Engineer: A glutamate on one of the target's helices faces an arginine, a valine and a tyrosine of our 92-residue minibinder. The target is a 2,4'-dihydroxyacetophenone dioxygenase family protein from Nonomuraea.

Target sequence: MHSSAQEELYLTASKVPWVPQGDGIYFKPLRINRRAGSWINLLKVQRAGRVNRHRHLGPVEAYVLEGSWRYLERDWVAKAGDFVFEADNDIHTLEVVGDAEMITLFSIHGPFEYLDDRDNIIGTETADSKLDRYVRHCEQFGIELAPIIF

Starting binder: GVTVNLGLEKPDYKKTVGLDSPEEAKEVALSVIEQVKNEKGVEGLEPKRVIKRKNLEIYRLRFTYKGTRKVMYLIVNLTDRPDLYILMSNLN

Folding the sequences together gives this model.
Amino acid sequence: MHSSAQEELYLTASKVPWVPQGDGIYFKPLRINRRAGSWINLLKVQRAGRVNRHRHLGPVEAYVLEGSWRYLERDWVAKAGDFVFEADNDIHTLEVVGDAEMITLFSIHGPFEYLDDRDNIIGTETADSKLDRYVRHCEQFGIELAPIIF
Amino acid sequence: GVTVNLGLEKPDYKKTVGLDSPEEAKEVALSVIEQVKNEKGVEGLEPKRVIKRKNLEIYRLRFTYKGTRKVMYLIVNLTDRPDLYILMSNLN
């Protein structure tokens, strides 16, 4: 009987591409779990960049590797070495602070939905949409898929 | 038998086919490869299993459909929640 025992992953992250997400936002996927609908990526956001207002349907963990950012909805600034946890259904707008781009490890447990000013859903990201972006990018640039898809 | 709608005429296409067992997921994936091979207008099919692991297989199919170069990925989930995720796009 195969148990649900997890396959291990060892990854040299420098071999995984930065995949453009648009608007100066790039992600480097480290694990995409289609079964759970979750993913782990490094996120890179250009200087003065923003991840527009959105709601996470599941919890989010983050560890800041470089630079600084804030959620417009909160009164703290996350900087290198800081850890952030947000419960499910959190709505936030990420803004890069200071003169440098930010890089943060995010563990995302479910879809997130971009919202307009009236909280209408105007876009959605899921484990499958991240998978789609990653696979299409690798095909476009002749990059072999890393063993990060589960 | 039942055929899977593959959307070969579209520049982008994706579809998830939920299945009852890992064995069926593998069988349907192989059936899709055969379906593409036999589809009128398909030429030069190059299938390859690009990932093989215990609970996942990914096949890449490169082919020409009615003069348009295409790539299709078959992501075969062999866990206790098996499915087949089909992702296709035009090649540039």

Analyst: That is Glu139, and the binder lays a sheet against its helix. Every structure and outcome here comes from computation, not measurement. Each trial mutates the parent sequence, the best binder so far.

Engineer: Binder Asp83 forms a salt bridge with target Arg34. True or false: p.Asp83Arg would outperform the parent sequence.

Analyst: False, it is predicted to underperform. Arg83 puts a positive charge beside Arg34, probably turning attraction into repulsion.

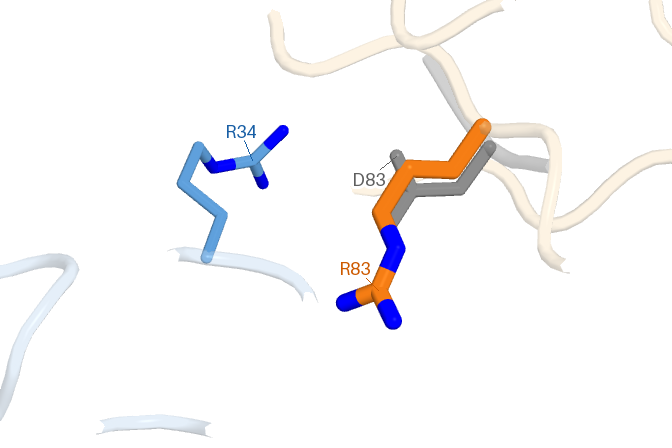
The p.Asp83Arg site with target Arg34, the old side chain in gray, the new in orange and the target in blue. Here and below, any dashes link polar atoms that lie close in one sampled model; the text goes by what most predictions agree on, which may be fewer bonds.

Engineer: Ile58 rests against the target's Leu145 and Ile149. With p.Ile58Trp, would the binder hold on more firmly?

Analyst: No, far less firmly in the prediction, with no reliable binding position. The indole is probably too bulky for this hydrophobic patch.

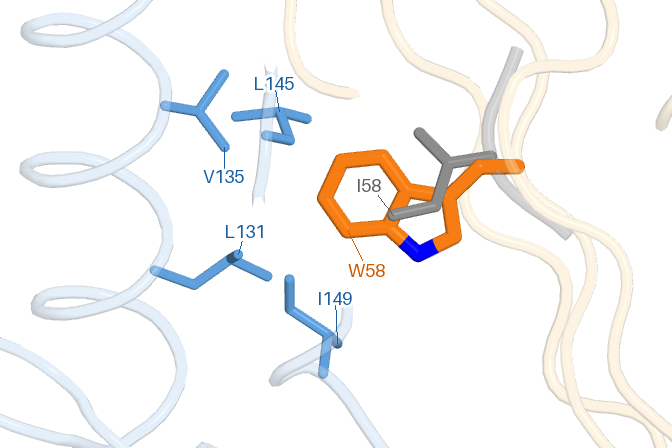
The p.Ile58Trp site with target Leu131, Val135, Leu145 and Ile149.

Engineer: Ile75 grazes target Arg34 and Leu131. How would you describe the impact of p.Ile75Asp?

Analyst: Strongly negative, most likely. The model cannot place the binder with confidence. Burying a carboxylate near Leu131 may cost more than Arg34 can repay.

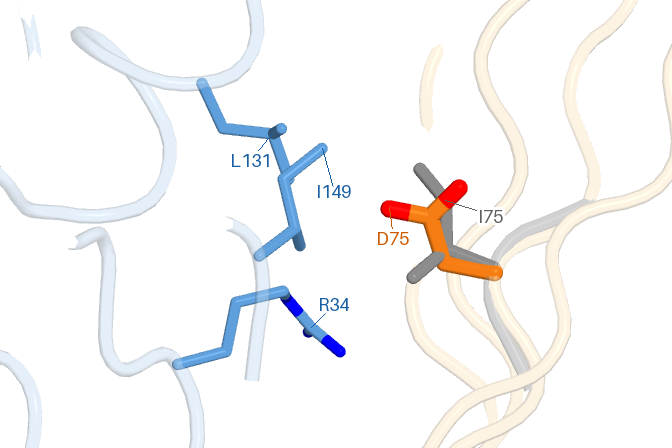
The p.Ile75Asp variant laid onto the parent's pose, with target Arg34, Leu131 and Ile149.

Engineer: Tyr85 lies against target Arg34, Asp128, Leu131 and Asp132, hydrogen bonding to the last. True or false: p.Tyr85Glu would bind better.

Analyst: False, it is expected to bind worse. Glu85 pairs with Arg34 but crowds the negative Asp132, and the ring's broad packing is presumably missed.

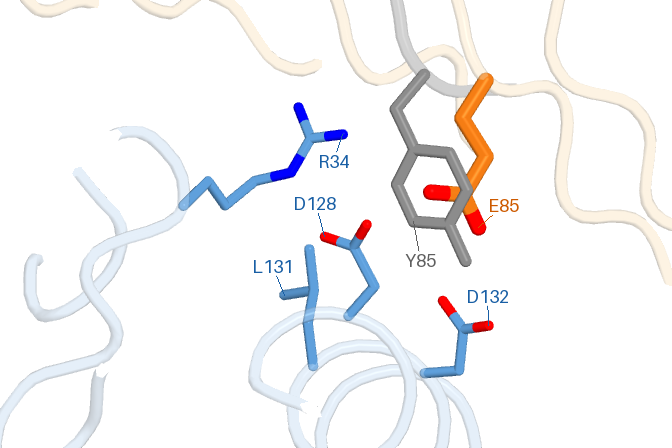
The p.Tyr85Glu site with target Arg34, Asp128, Leu131 and Asp132.

Engineer: Lys10, in a binder loop, has no lasting contact with the target. Would p.Lys10Ala tighten the grip?

Analyst: No, the modelled grip is about the same. Alanine makes no steady contact either, which may explain the tie.

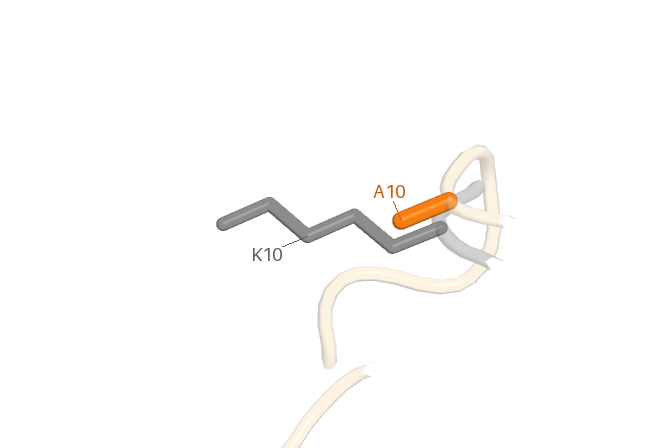
The p.Lys10Ala site, with no target residue close enough to draw.

Engineer: Lys54 leans on target Glu7 and hydrogen bonds to it through the backbone. What is the impact of p.Lys54Arg?

Analyst: Negligible, most likely. Arg54 forms a salt bridge with Glu7, apparently an even trade. The starting design remains the parent sequence.

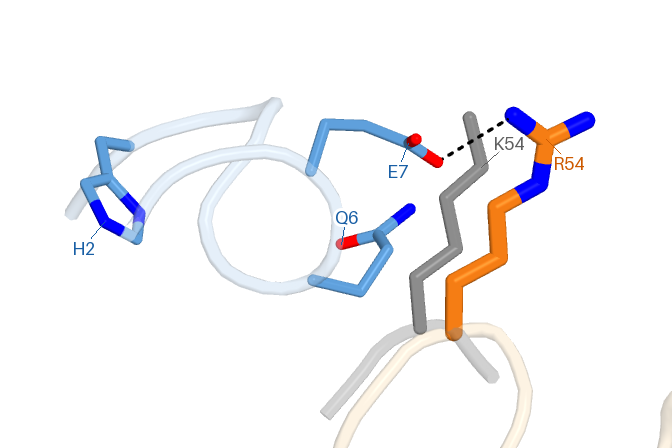
The p.Lys54Arg site with target His2, Gln6 and Glu7.

Engineer: Asp12 pairs with target Arg136. True or false: p.Asp12Met would beat the parent sequence.

Analyst: False, it is predicted to fall behind, and its placement becomes uncertain. Methionine cannot form the salt bridge, which may help position the binder's first strand.

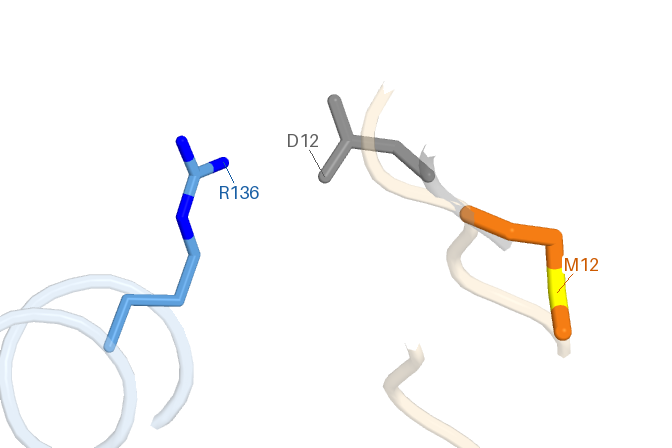
The p.Asp12Met site with target Arg136.

Engineer: Loop residue Asn55 just brushes target Ala5 and Glu7. Would p.Asn55Asp give a firmer hold?

Analyst: Yes, a firmer one is predicted, so it enters the parent sequence. Asp55 sits near the like-charged Glu7, so its own contacts don't explain the gain. Changes elsewhere may contribute: binder Arg53 moves its hydrogen bond from the backbone of target Pro147 to that of Ile149, and binder Ile75 settles onto target Leu131.

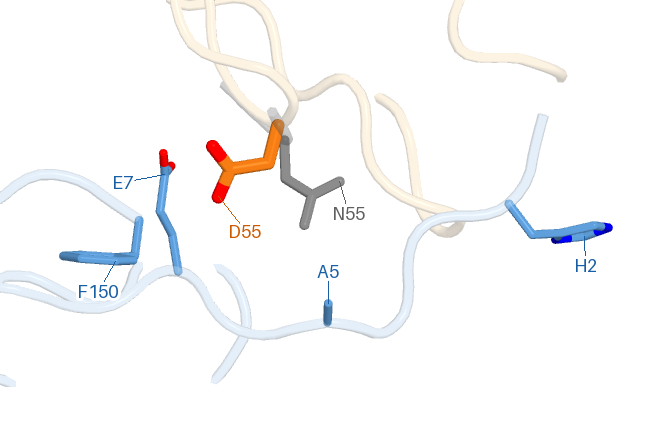
The p.Asn55Asp site with target His2, Ala5, Glu7 and Phe150.

Engineer: Asp80 makes a salt bridge with target Arg35. How would you describe the effect of p.Asp80Gln?

Analyst: Negative, most likely. Neutral glutamine keeps no steady contact, suggesting that charge is what ties this loop residue to Arg35.

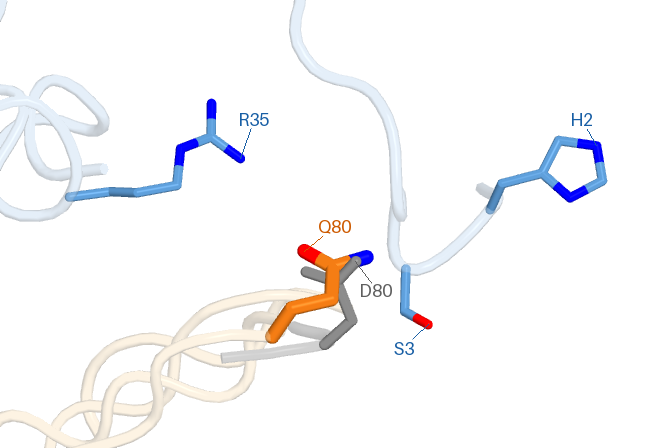
The p.Asp80Gln site with target His2, Ser3 and Arg35.

Engineer: Ser89 now makes only glancing contact with target Arg136. True or false: p.Ser89Trp would outperform the parent sequence.

Analyst: True, according to the prediction, and it is carried forward. Trp89 spreads across the target's Val135, Arg136 and Glu139. Even charged side chains have nonpolar stems, and the indole probably covers helix surface that serine leaves bare.

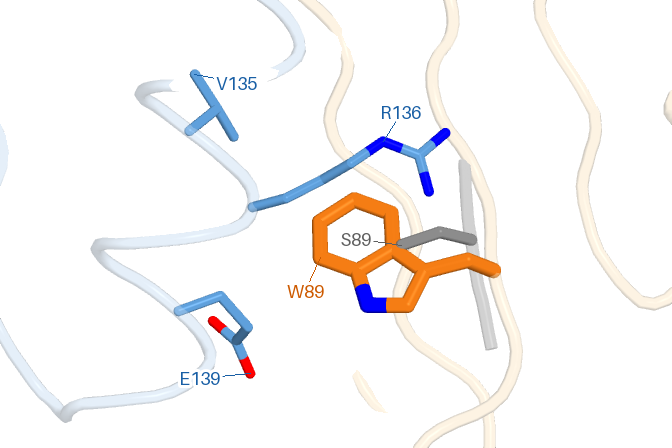
The p.Ser89Trp site with target Val135, Arg136 and Glu139.

Engineer: Binder Gly7 has no stable target contact, and Asp55 now skims target Gln6 and Phe150. With p.Gly7Lys/p.Asp55Tyr, would the binder hold more firmly?

Analyst: No, about as firmly as before in the model. Tyr55 meets target His2, while Lys7 finds no partner. Their separate effects are unknown, and neither is kept.

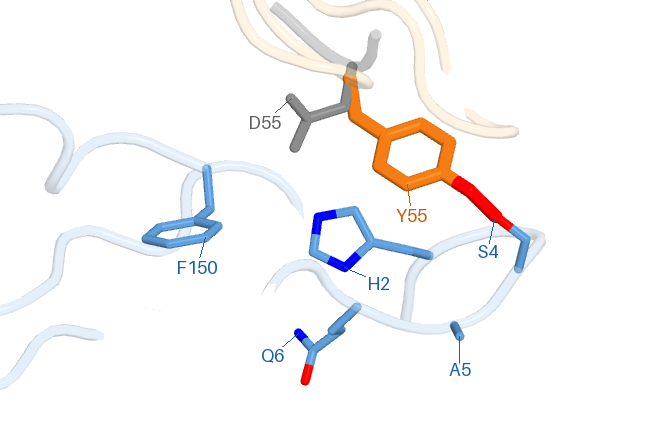
The p.Asp55Tyr site with target His2, Ser4, Ala5, Gln6 and Phe150.

Engineer: Val71 sits against target Glu139. What would p.Val71Gln do to binding?

Analyst: The effect is strongly negative, most likely. Gln71 still lies against Glu139, so the contacts don't explain the drop. Valine's compact, beta-branched shape may suit the strand or the available space better.

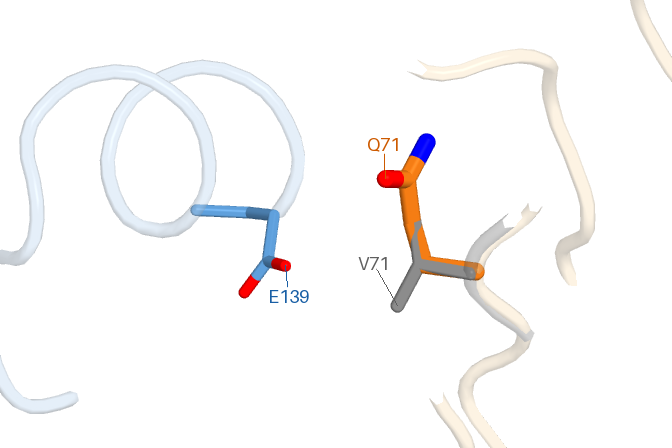
The p.Val71Gln site with target Glu139.

Engineer: Val50 lightly touches target Leu145. True or false: p.Val50Ala would improve binding.

Analyst: False, it is predicted to weaken it. Ala50 loses that touch, and elsewhere binder Leu87 comes off target Val135. Valine may help support the sheet.

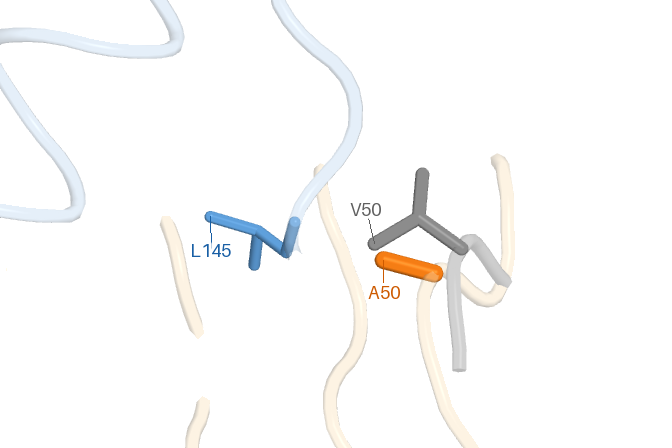
The p.Val50Ala site with target Leu145.

Engineer: Neither Lys37, in the binder's helix, nor Leu45, in a loop, steadily contacts the target. Would p.Lys37Glu/p.Leu45Phe strengthen the hold?

Analyst: No, the computed hold hardly changes. Both replacements also stay out of the interface, and the pair is not kept.

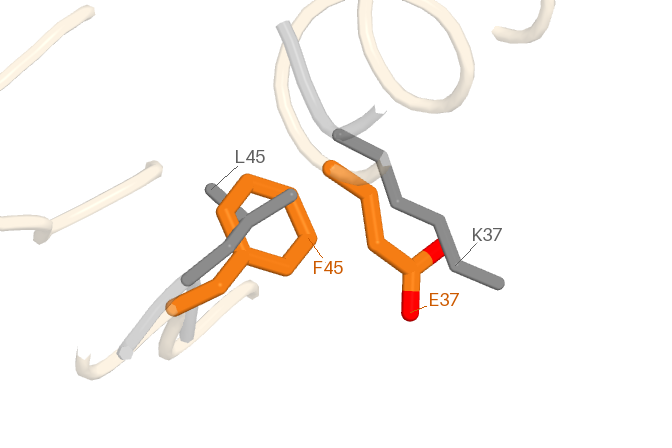
The p.Lys37Glu/p.Leu45Phe sites, with no target residue close enough to draw.

Engineer: Arg81 hydrogen bonds to the backbone of target Arg35. How would you rate the impact of p.Arg81Glu?

Analyst: Negligible, most likely. Glu81 gains a salt bridge with Arg35 in place of the hydrogen bond. Binder Asp80 already pairs with that arginine, so another acid may add little.

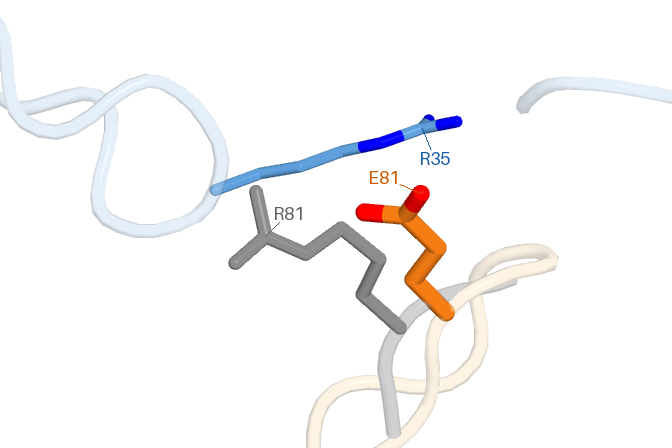
The p.Arg81Glu site with target Arg35.

Engineer: Back to Val71, against target Glu139. True or false: p.Val71Leu would outperform the parent sequence.

Analyst: False, it is predicted to do far worse, with no dependable pose. Leucine and glutamine are both longer than valine and lack its beta branch, so shape seems to matter more than polarity.

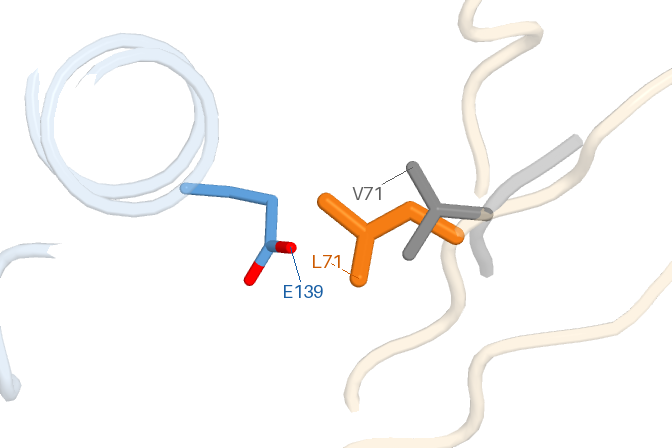
The p.Val71Leu site with target Glu139.

Engineer: Trp89 covers target Val135, Arg136 and Glu139. Would the binder hold tighter with p.Trp89Leu?

Analyst: No, less tightly in the model. Leu89 packs only against Arg136, and the binder shifts. Like serine, leucine seems too small to span this surface, so tryptophan stays.

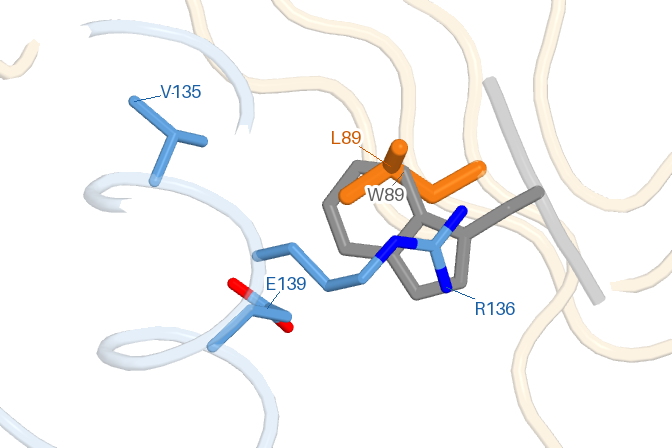
The p.Trp89Leu site with target Val135, Arg136 and Glu139.

Engineer: Glu34, in the binder's helix, has no lasting target contact, and Ile58 rests on target Leu145. What is the impact of p.Glu34Lys/p.Ile58Val?

Analyst: Positive, most likely, and both are kept. Lys34 makes no steady contact. Val58 only grazes Leu145, which binder Ile51 now packs against. A smaller residue may let the sheet settle, consistent with tryptophan's poor result here, but neither mutation can be credited alone.

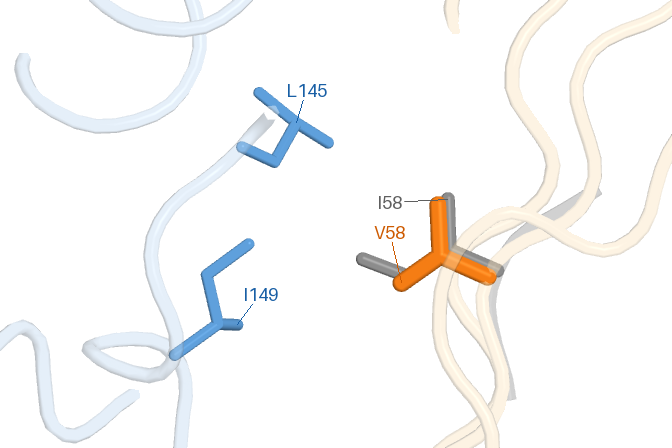
The p.Ile58Val site with target Leu145 and Ile149.

Engineer: Which design comes out best?

Analyst: That one, with p.Glu34Lys/p.Asn55Asp/p.Ile58Val/p.Ser89Trp. Its predicted binding is far better than the starting design's, and its interface is modelled with confidence.

Final binder: GVTVNLGLEKPDYKKTVGLDSPEEAKEVALSVIKQVKNEKGVEGLEPKRVIKRKDLEVYRLRFTYKGTRKVMYLIVNLTDRPDLYILMWNLN

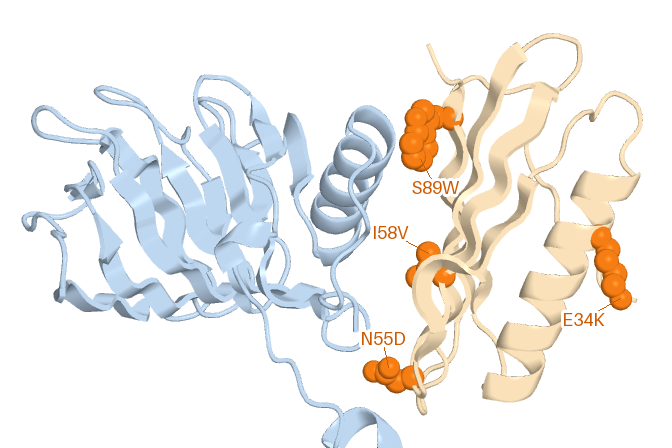
The whole final complex, target in pale blue and binder in pale orange, with side chains that differ from the start as orange spheres.

Engineer: So what does this target want from a binder?

Analyst: The predictions favor acids at binder positions 12, 80 and 83, facing target Arg136, Arg35 and Arg34. They favor broad aromatics along the target's helix, with Tyr85 by Leu131 and Asp132, and Trp89 across Val135, Arg136 and Glu139. The binder's Lys14 also pairs with Asp132, and its Arg62 and Tyr73 bond to Glu139, though none of these is varied.

Between them, the binder does best with modest hydrophobic side chains: valine at 50 and 71, isoleucine at 75, and valine or isoleucine at 58. Aspartate is preferred to asparagine at 55, for unclear reasons. The predictions argue against removing those acids, shrinking the aromatics or Val50, putting a charge at 75 or tryptophan at 58, and lengthening the side chain at 71.